# Nanobody design against the toxin RelE

The target is the addiction module toxin RelE from unclassified Candidatus Omnitrophota: MYNLEISPSAFKYLEQLTKKHKNVADRIAYSLDRLRTEPLMGKKLMGELKGLRSLRVGDYRVIYCVVARKILIQVIKIGHRREIYT

The starting binder is a nanobody: EVQLVESGGGLVQPGGSLRLSCAASGRISSGDILAWFRQAPGQEREFVAGISSFDPNGDYADSVRGRFTNSRDNSKNTLYLQMNSLRAEDTAVYYCAAIFGDFELDDDDDLDLIYWGQGTLVTVSS

Structure prediction before any mutation:
């Protein structure tokens, strides 16, 4: 199993989300736990990136990277998909 | 679009110090994260440190916590990484990155979410 290293910013975001949208926050937490056994399930980010991935959970995205040599996942950021006004 | 240019890499002895700079040009929103990553030859790129205008305390990988300090000068649009107590395992190319504060709206979004600099080499060796 991979170890999760969750940035303080991402952790705080998830805590605040738990207060506002508990069901979504629980889904994100479940998905983070799944990364420990399925580190590559997020979509590989386009461009020059290697090891960086984006996991989609509903309208939210988790940016993380996989450091396979350390059996480590670094969760960098959790954010919401921005809606476009009409 | 964002352009990022790193500088300040070099050769340093174990236990030494070095300061990296990243000059950003283009638009970086206050919610965006300016971050440092590093990549040793044949290794994966790993997160080192990140900072945004909304969280000035910043985030650090456990491997560098207490030794590295990330800071941002918004007036110069410049990111700094002060690296102290350097070890051989810190040898890598260090990349500056800008990570968007908000993600694009489309479910089929394949757009790049991160902009990268060209990197600056740090070698820690006796």
């Amino acid at each position: 199993m991979y170890n999760l290293e969750i940035s303080p910013s991402a952790f705080k975001y998830l805590e605040q989300l738990t207060k506002k949208h508990k069901n979504v926050a629980d889904r994100i937490a479940y998905s983070l736990d799944r990364l420990r056994t399925e580190p590559l399930m997020g979509k590989k980010l386009m461009g020059e990136l290697k090891g960086l991935r984006s996991l989609r959970v509903g309208d939210y995205r988790v940016i993380y990277c996989v450091v396979a040599r350390k059996i480590l996942i670094q969760v960098i950021k959790i954010g919401h998909r921005r809606e476009i006004y009409t | 679009e964002v352009q990022l240019v790193e500088s300040g890499g070099g050769l340093v002895q174990p236990g030494g110090s070095l300061r990296l700079s990243c000059a950003a040009s283009g638009r970086i929103s206050s919610g965006d994260i300016l971050a440092w990553f590093r990549q040793a030859p044949g290794q994966e790129r790993e997160f080192v440190a990140g900072i945004s205008s909304f969280d000035p305390n910043g985030d650090y990988a456990d491997s560098v916590r207490g030794r590295f300090t990330n800071s941002r000068d918004n007036s110069k649009n410049t990111l700094y990484l002060q690296m102290n107590s350097l070890r051989a395992e810190d040898t890598a190319v260090y990349y500056c990155a800008a990570i968007f504060g908000d993600f694009e709206l489309d479910d089929d979004d394949d757009l790049d979410l991160i902009y990268w600099g060209q990197g600056t080499l740090v070698t820690v060796s006796s």

The site centers on target strands carrying L52, I63, I76 and K77. Around them lie S7, P8 and S9 at the start of a helix, and many basic residues, including R61, R69, K70, R81 and R82.

Every structure and outcome here comes from a computer model judging predicted interfaces, not from measurement. Each mutant makes two swaps in the incumbent, the best design so far. Numbering is sequential along each chain, without an antibody scheme. Positions always refer to the binder, while names such as K77 belong to the target unless marked otherwise.

## Mutant 1

What follows from D to F at position 59 (CDR2), which hydrogen-bonds to S9, and L to K at 105 (CDR3), which rests against R81 and I84?

The mutant scores below the starting design. Phenylalanine touches S7 and P8 but loses the hydrogen bonds, and lysine only grazes R81, possibly repelled by it.

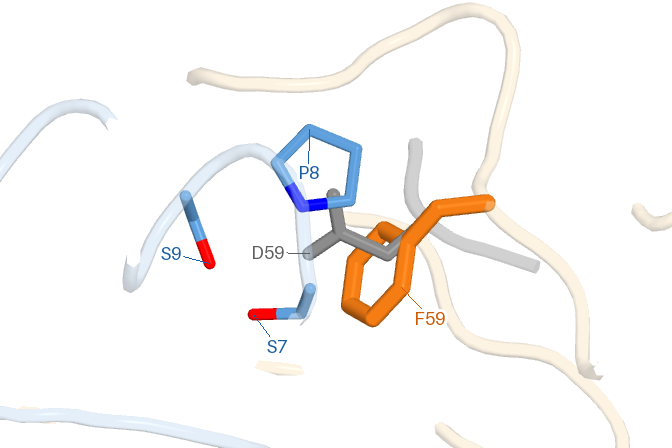
D to F at position 59, with the old side chain gray, the new one orange and target S7, P8 and S9 blue. Here and below, any dashes link polar atoms that lie close in one sampled model; the text goes by what most predictions agree on, which may be fewer bonds.

## Mutant 2

In CDR3, position 102 grazes H80 and R82, and 103 shares a backbone hydrogen bond with R82. How do D to E at 102 and F to H at 103 fare?

They rank lower. Neither holds a steady contact and the pose shifts, suggesting that this stretch helps seat the binder.

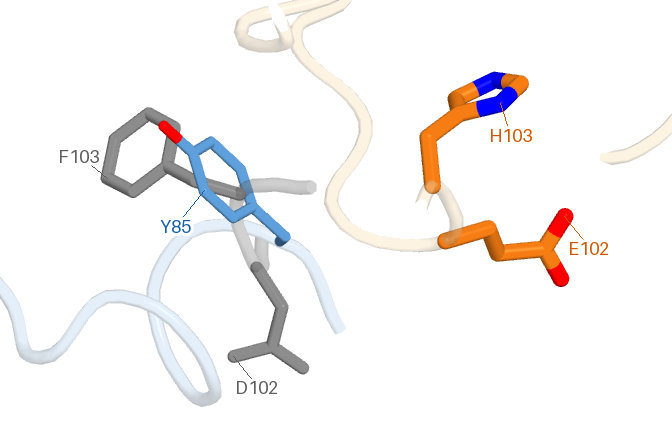
D to E at position 102 and F to H at 103, with target Y85.

## Mutant 3

What about F to D at position 103, backbone-bonded to R82, with D to Y at 112 (CDR3), which brushes M46 and G47?

The pair is computed to be unfavorable. Tyrosine reaches I63 and aspartate lies against R82, but the backbone bond disappears, as does binder E44's salt bridge to R69. These losses may outweigh the new packing.

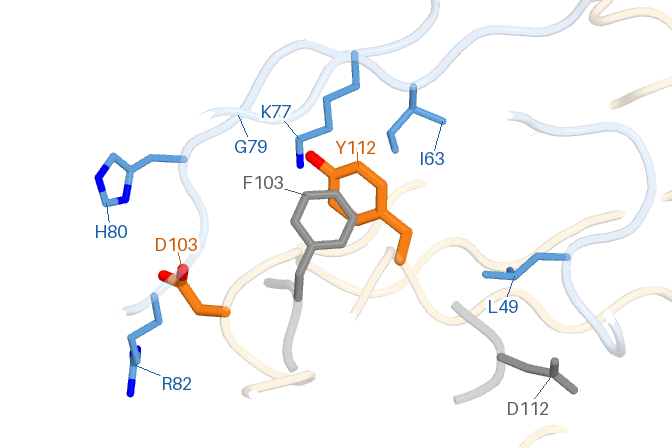
F to D at position 103 and D to Y at 112, with target I63, H80 and R82.

## Mutant 4

Does CDR3 gain from G to Y at position 101, which skims K77, and L to W at 105, which contacts R81 and I84?

This mutant ranks lower. Tyrosine still only skims K77, while tryptophan trades I84 for R61, so the added bulk seems to buy little.

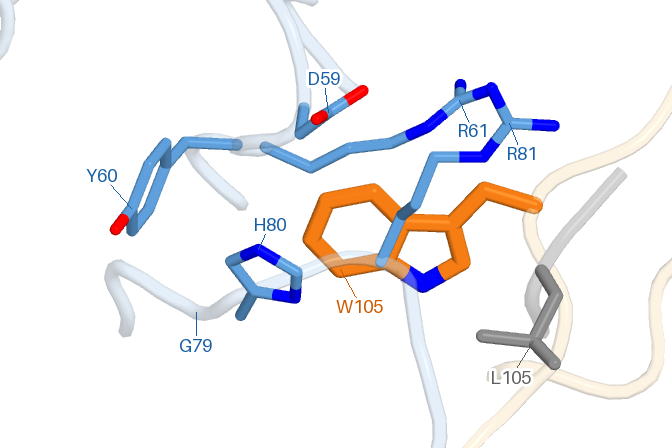
L to W at position 105, with target R61, H80 and R81.

## Mutant 5

What comes of D to L at position 102, lightly touching H80 and R82, plus L to Y at 105, set against R81 and I84?

The result scores below the incumbent. Leucine finds I63 and tyrosine meets R82 and I84, but the binder's framework loses bonds to R69 and packing against Q74, a plausible cost.

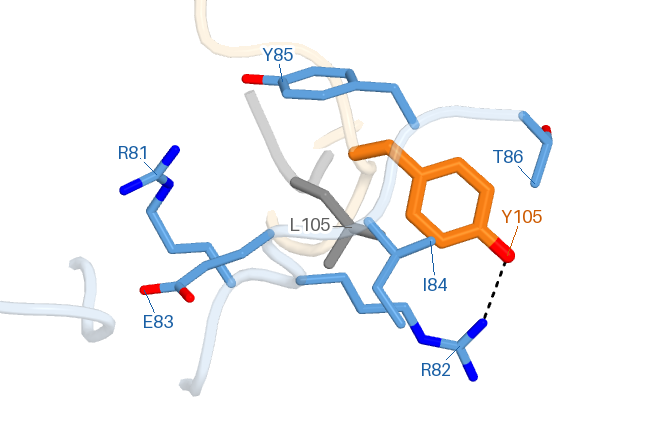
L to Y at position 105, with target R81, R82 and I84.

## Mutant 6

Position 33 (CDR1) leans on K77, which position 101 only brushes. What happens with I to L at 33 and G to Y at 101?

The swaps are computed to be unfavorable. Tyrosine reaches R61 and I84, but leucine leaves K77 and scarcely meets I76, perhaps loosening the center of the interface.

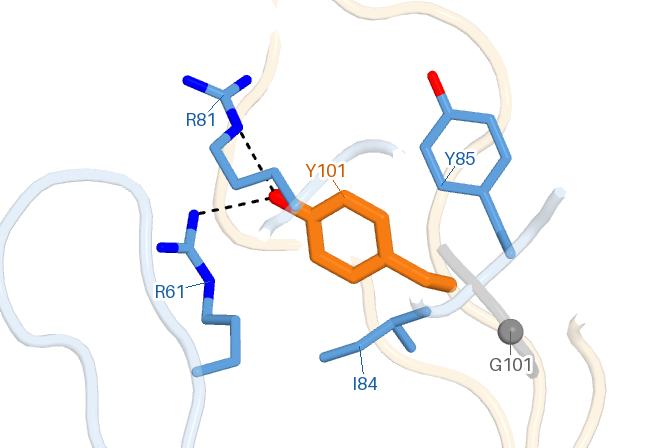
G to Y at position 101, with target R61 and I84.

## Mutant 7

How does CDR3 take F to T at position 103, backbone-bonded to R82, and D to E at 107, salt-bridged to R56 and R81?

The mutant ranks far lower. The model cannot place it reliably, so no contacts are available to explain the drop.

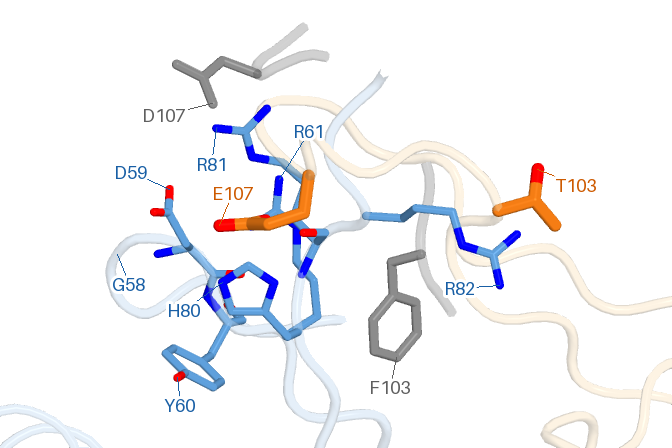
F to T at position 103 and D to E at 107, overlaid on the earlier pose with target R61, R81 and R82.

## Mutant 8

Is anything gained by D to Y at position 59, hydrogen-bonded to S9, and D to E at 106 (CDR3), which grazes R61 and R81?

The pair scores below the incumbent. Glutamate has no stable partner, and tyrosine keeps S7 and P8 but loses S9. A ring apparently cannot replace aspartate's hydrogen bonds.

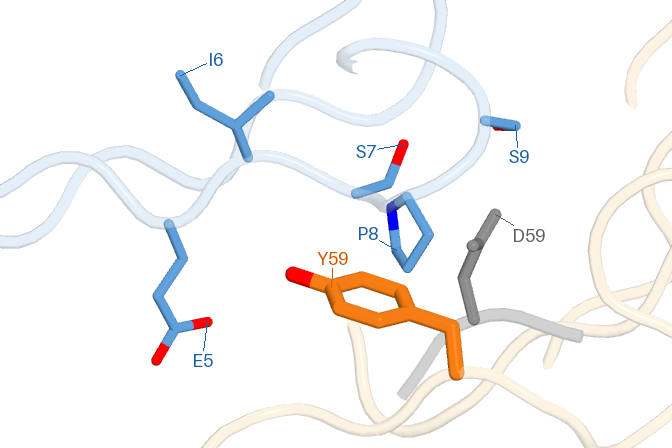
D to Y at position 59, with target S7, P8 and S9.

## Mutant 9

What results from I to Y at position 33, resting on K77, and E to Q at 104 (CDR3), faintly touching R82 and I84?

The mutant ranks higher and becomes the incumbent, carrying both swaps forward. Tyrosine covers I76 as well as K77, while glutamine makes no steady contact. The ring's broader packing is the likelier cause, though neither swap is tested alone.

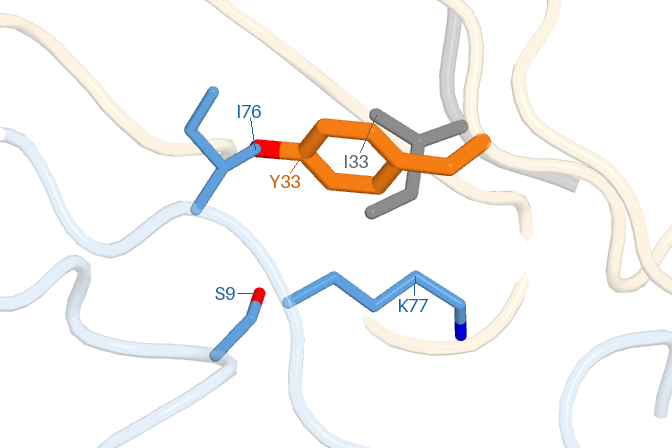
I to Y at position 33, with target S9, I76 and K77.

## Mutant 10

In this incumbent, position 102 brushes Y85, and 107 only skims R56 and R61. Do D to E at 102 and D to N at 107 help?

They are computed to be unfavorable. Neither keeps a stable contact, and removing a negative charge near arginines may reduce attraction.

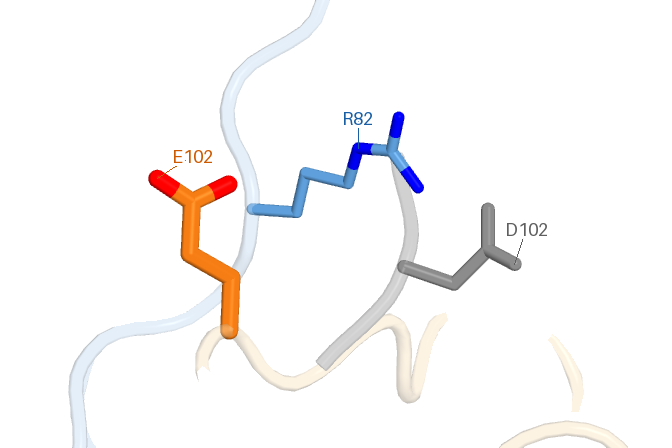
D to E at position 102, with target R82.

## Mutant 11

What about F to E at position 54 (CDR2), lying against T86, with G to P at 101, now grazing Y85?

This mutant scores above the incumbent and replaces it, keeping both swaps. Glutamate only brushes K12, proline settles against K77 and G79, and binder D102 gains a hydrogen bond to the H80 backbone. Proline may stiffen CDR3 in a useful shape, although the added negative charge could also contribute.

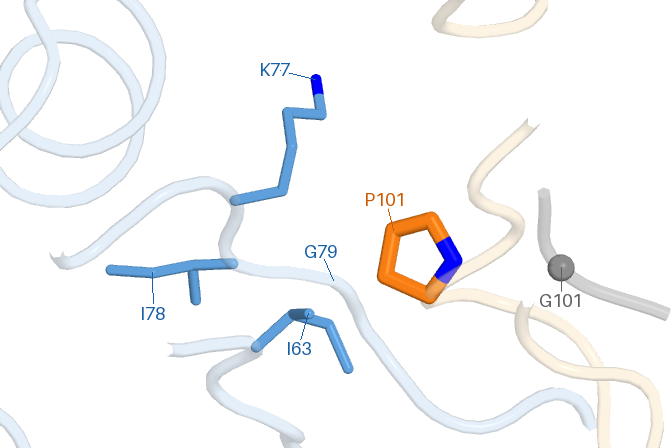
G to P at position 101, with target K77 and G79.

## Mutant 12

How do I to T at position 99 (CDR3), in contact with I63, and D to E at 106, now without a steady partner, compare?

They rank far lower. Neither new residue engages the target, binder P101 leaves K77, and the H80 bond goes. Isoleucine may be a hydrophobic anchor for the loop.

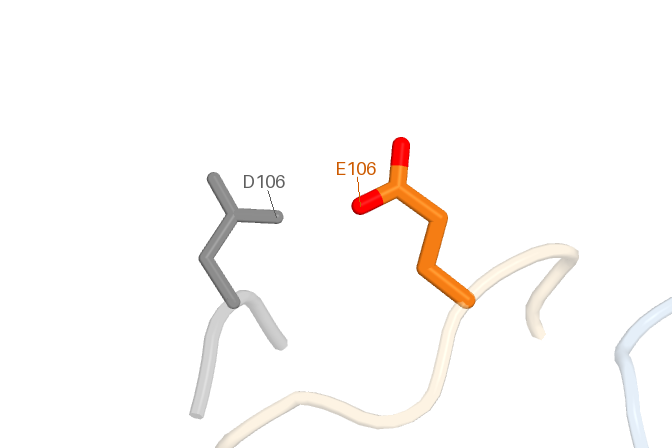
D to E at position 106, with no target residue close enough to draw.

## Mutant 13

Position 101 sits against K77 and G79, and 114 (CDR3) against L52. What follows from P to T at 101 and I to R at 114?

The mutant scores below the incumbent. Both positions lose their contacts, and the H80 bond disappears. Threonine probably relaxes the loop, while charged arginine seems a poor partner for leucine.

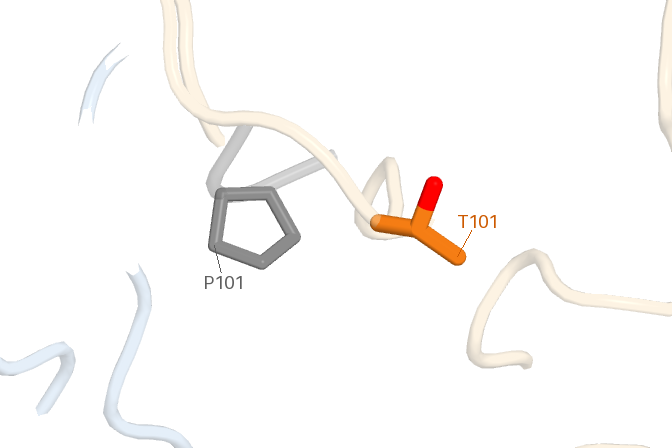
P to T at position 101, with no target residue within drawing range.

## Mutant 14

What is the effect of D to L at position 59, hydrogen-bonded to S9, and Q to D at 104, now nestled against R81 and R82?

It is computed to be strongly unfavorable, and no reliable pose emerges. Leucine's side chain cannot hydrogen-bond, which may be part of the reason.

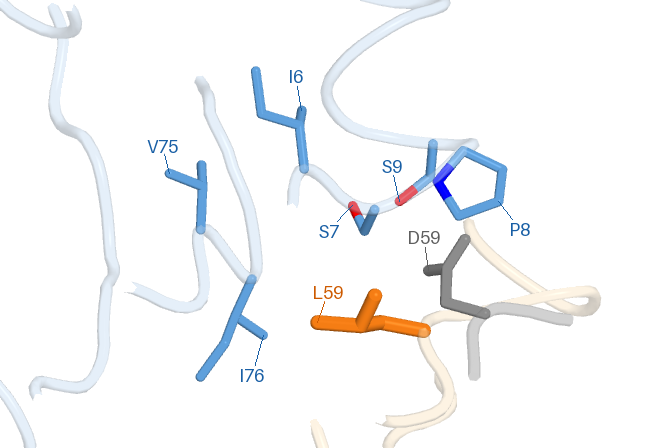
D to L at position 59, with target S7, P8 and S9.

## Mutant 15

What if D to L at position 59, the partner of S9, comes instead with E to F at 54, which brushes K12?

The mutant ranks far lower, with an uncertain pose. Earlier incumbents accommodate phenylalanine at 54, so suspicion falls mainly on the leucine.

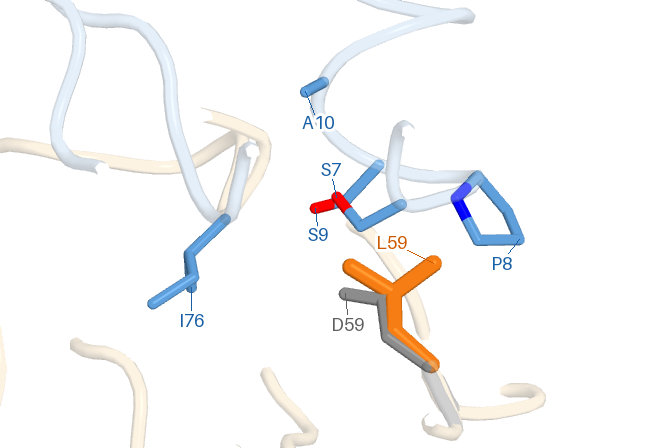
D to L at position 59, overlaid on the earlier pose with target S7, P8 and S9.

## Mutant 16

How does the binder respond to Y to D at position 33, covering I76 and K77, and D to E at 109 (CDR3), which has no stable contact?

It scores far below the incumbent. Glutamate stays unengaged, and aspartate forms a salt bridge with K77, but the I76 contact and the H80 bond vanish. Charge pairing seems a poor substitute for the ring's packing.

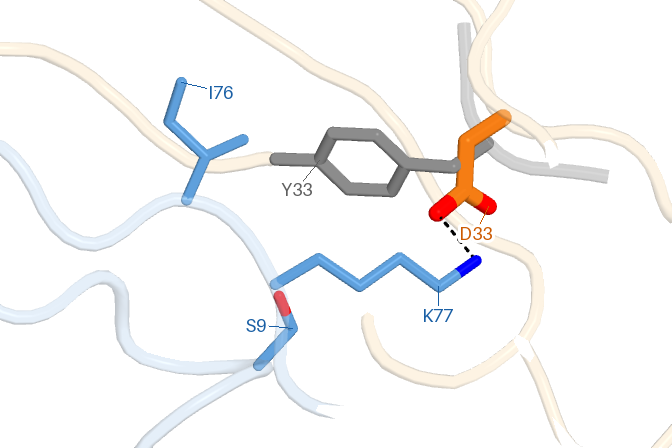
Y to D at position 33, with target I76 and K77.

## Mutant 17

What comes of Y to V at position 33, against I76 and K77, together with P to D at 101, against K77 and G79?

The pair is computed to be highly unfavorable. Aspartate salt-bridges to K77, valine hardly reaches that lysine, and the H80 bond is lost. Shape again appears to matter more than charge here.

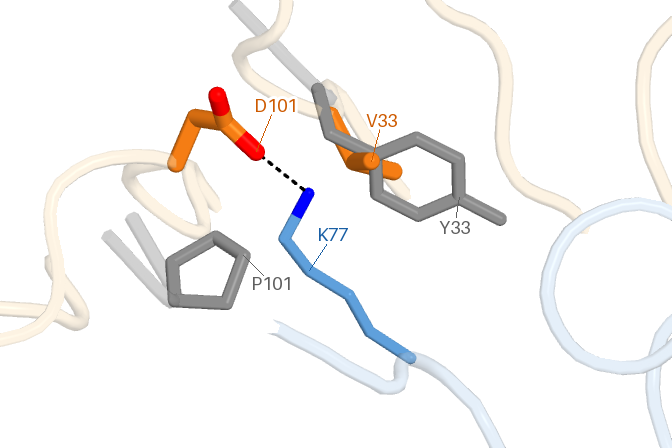
Y to V at position 33 and P to D at 101, with target K77.

## Mutant 18

Position 59 hydrogen-bonds to S9, and 110 (CDR3) salt-bridges to R61. How do D to R at 59 and D to G at 110 fare?

They rank far lower, and the binder's placement is unreliable. Losing two acids and adding a base plausibly suits this basic target poorly.

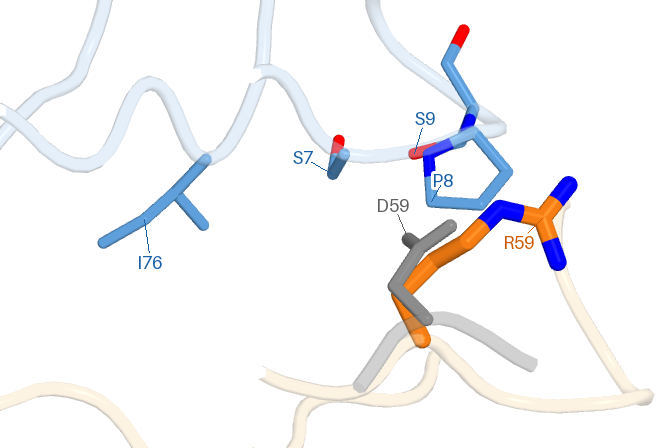
D to R at position 59, with target S7, P8 and S9.

## Mutant 19

What happens with D to Y at position 109, lacking a steady partner, and L to F at 113 (CDR3), tucked against L45 and R61?

The mutant scores far below the incumbent. Crowding at 113 is possible, but without a dependable pose the cause remains open.

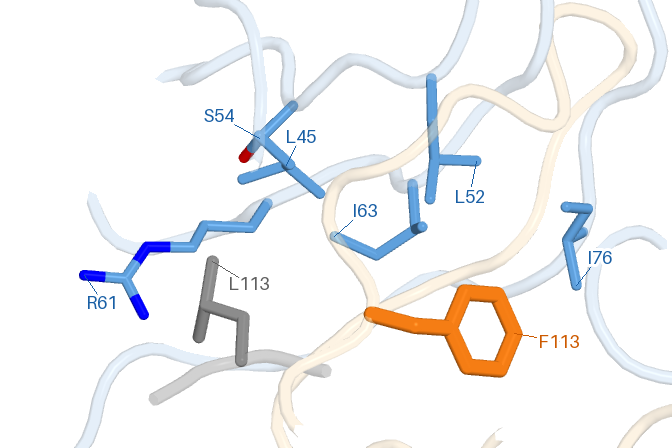
L to F at position 113, overlaid on the earlier pose with target L45, L52 and R61.

## The final design

The overall best is mutant 11: EVQLVESGGGLVQPGGSLRLSCAASGRISSGDYLAWFRQAPGQEREFVAGISSEDPNGDYADSVRGRFTNSRDNSKNTLYLQMNSLRAEDTAVYYCAAIFPDFQLDDDDDLDLIYWGQGTLVTVSS

It carries I to Y at position 33, F to E at 54, G to P at 101 and E to Q at 104. It ranks far higher than the start, and its interface is predicted with confidence.

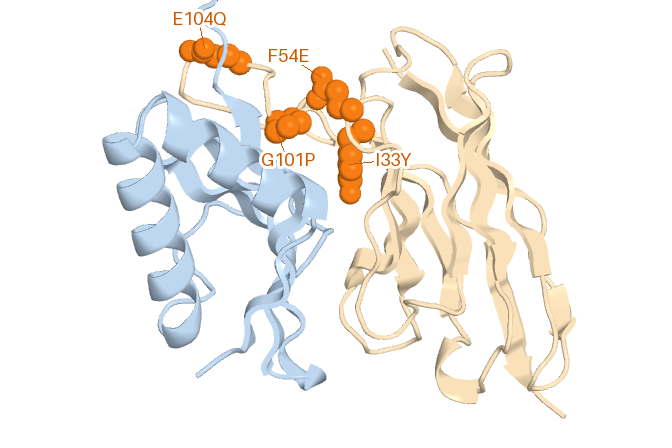
The final complex, with the target pale blue, the binder pale orange and side chains that differ from the start as orange spheres.

## What this target wants

Because the swaps come in pairs, preferences at single positions are inferences. At the center, the predictions favor close packing: tyrosine at 33 over I76 and K77, proline at 101 against K77 and G79, and aliphatic side chains at 99, 113 and 114 against I63, L45 and L52. The binder's unchanged framework adds aromatic F37, F47 and W116.

Around this core they favor acids: aspartate at 59 for S9, at 102 for the H80 backbone and at 110 for R61, while binder E44 and E46 meet the R69 and K70 patch.

The predictions argue against bulky or basic replacements at 59, polar residues at 99 or 114, and giving up the packing at 33 or 101 for a salt bridge to K77.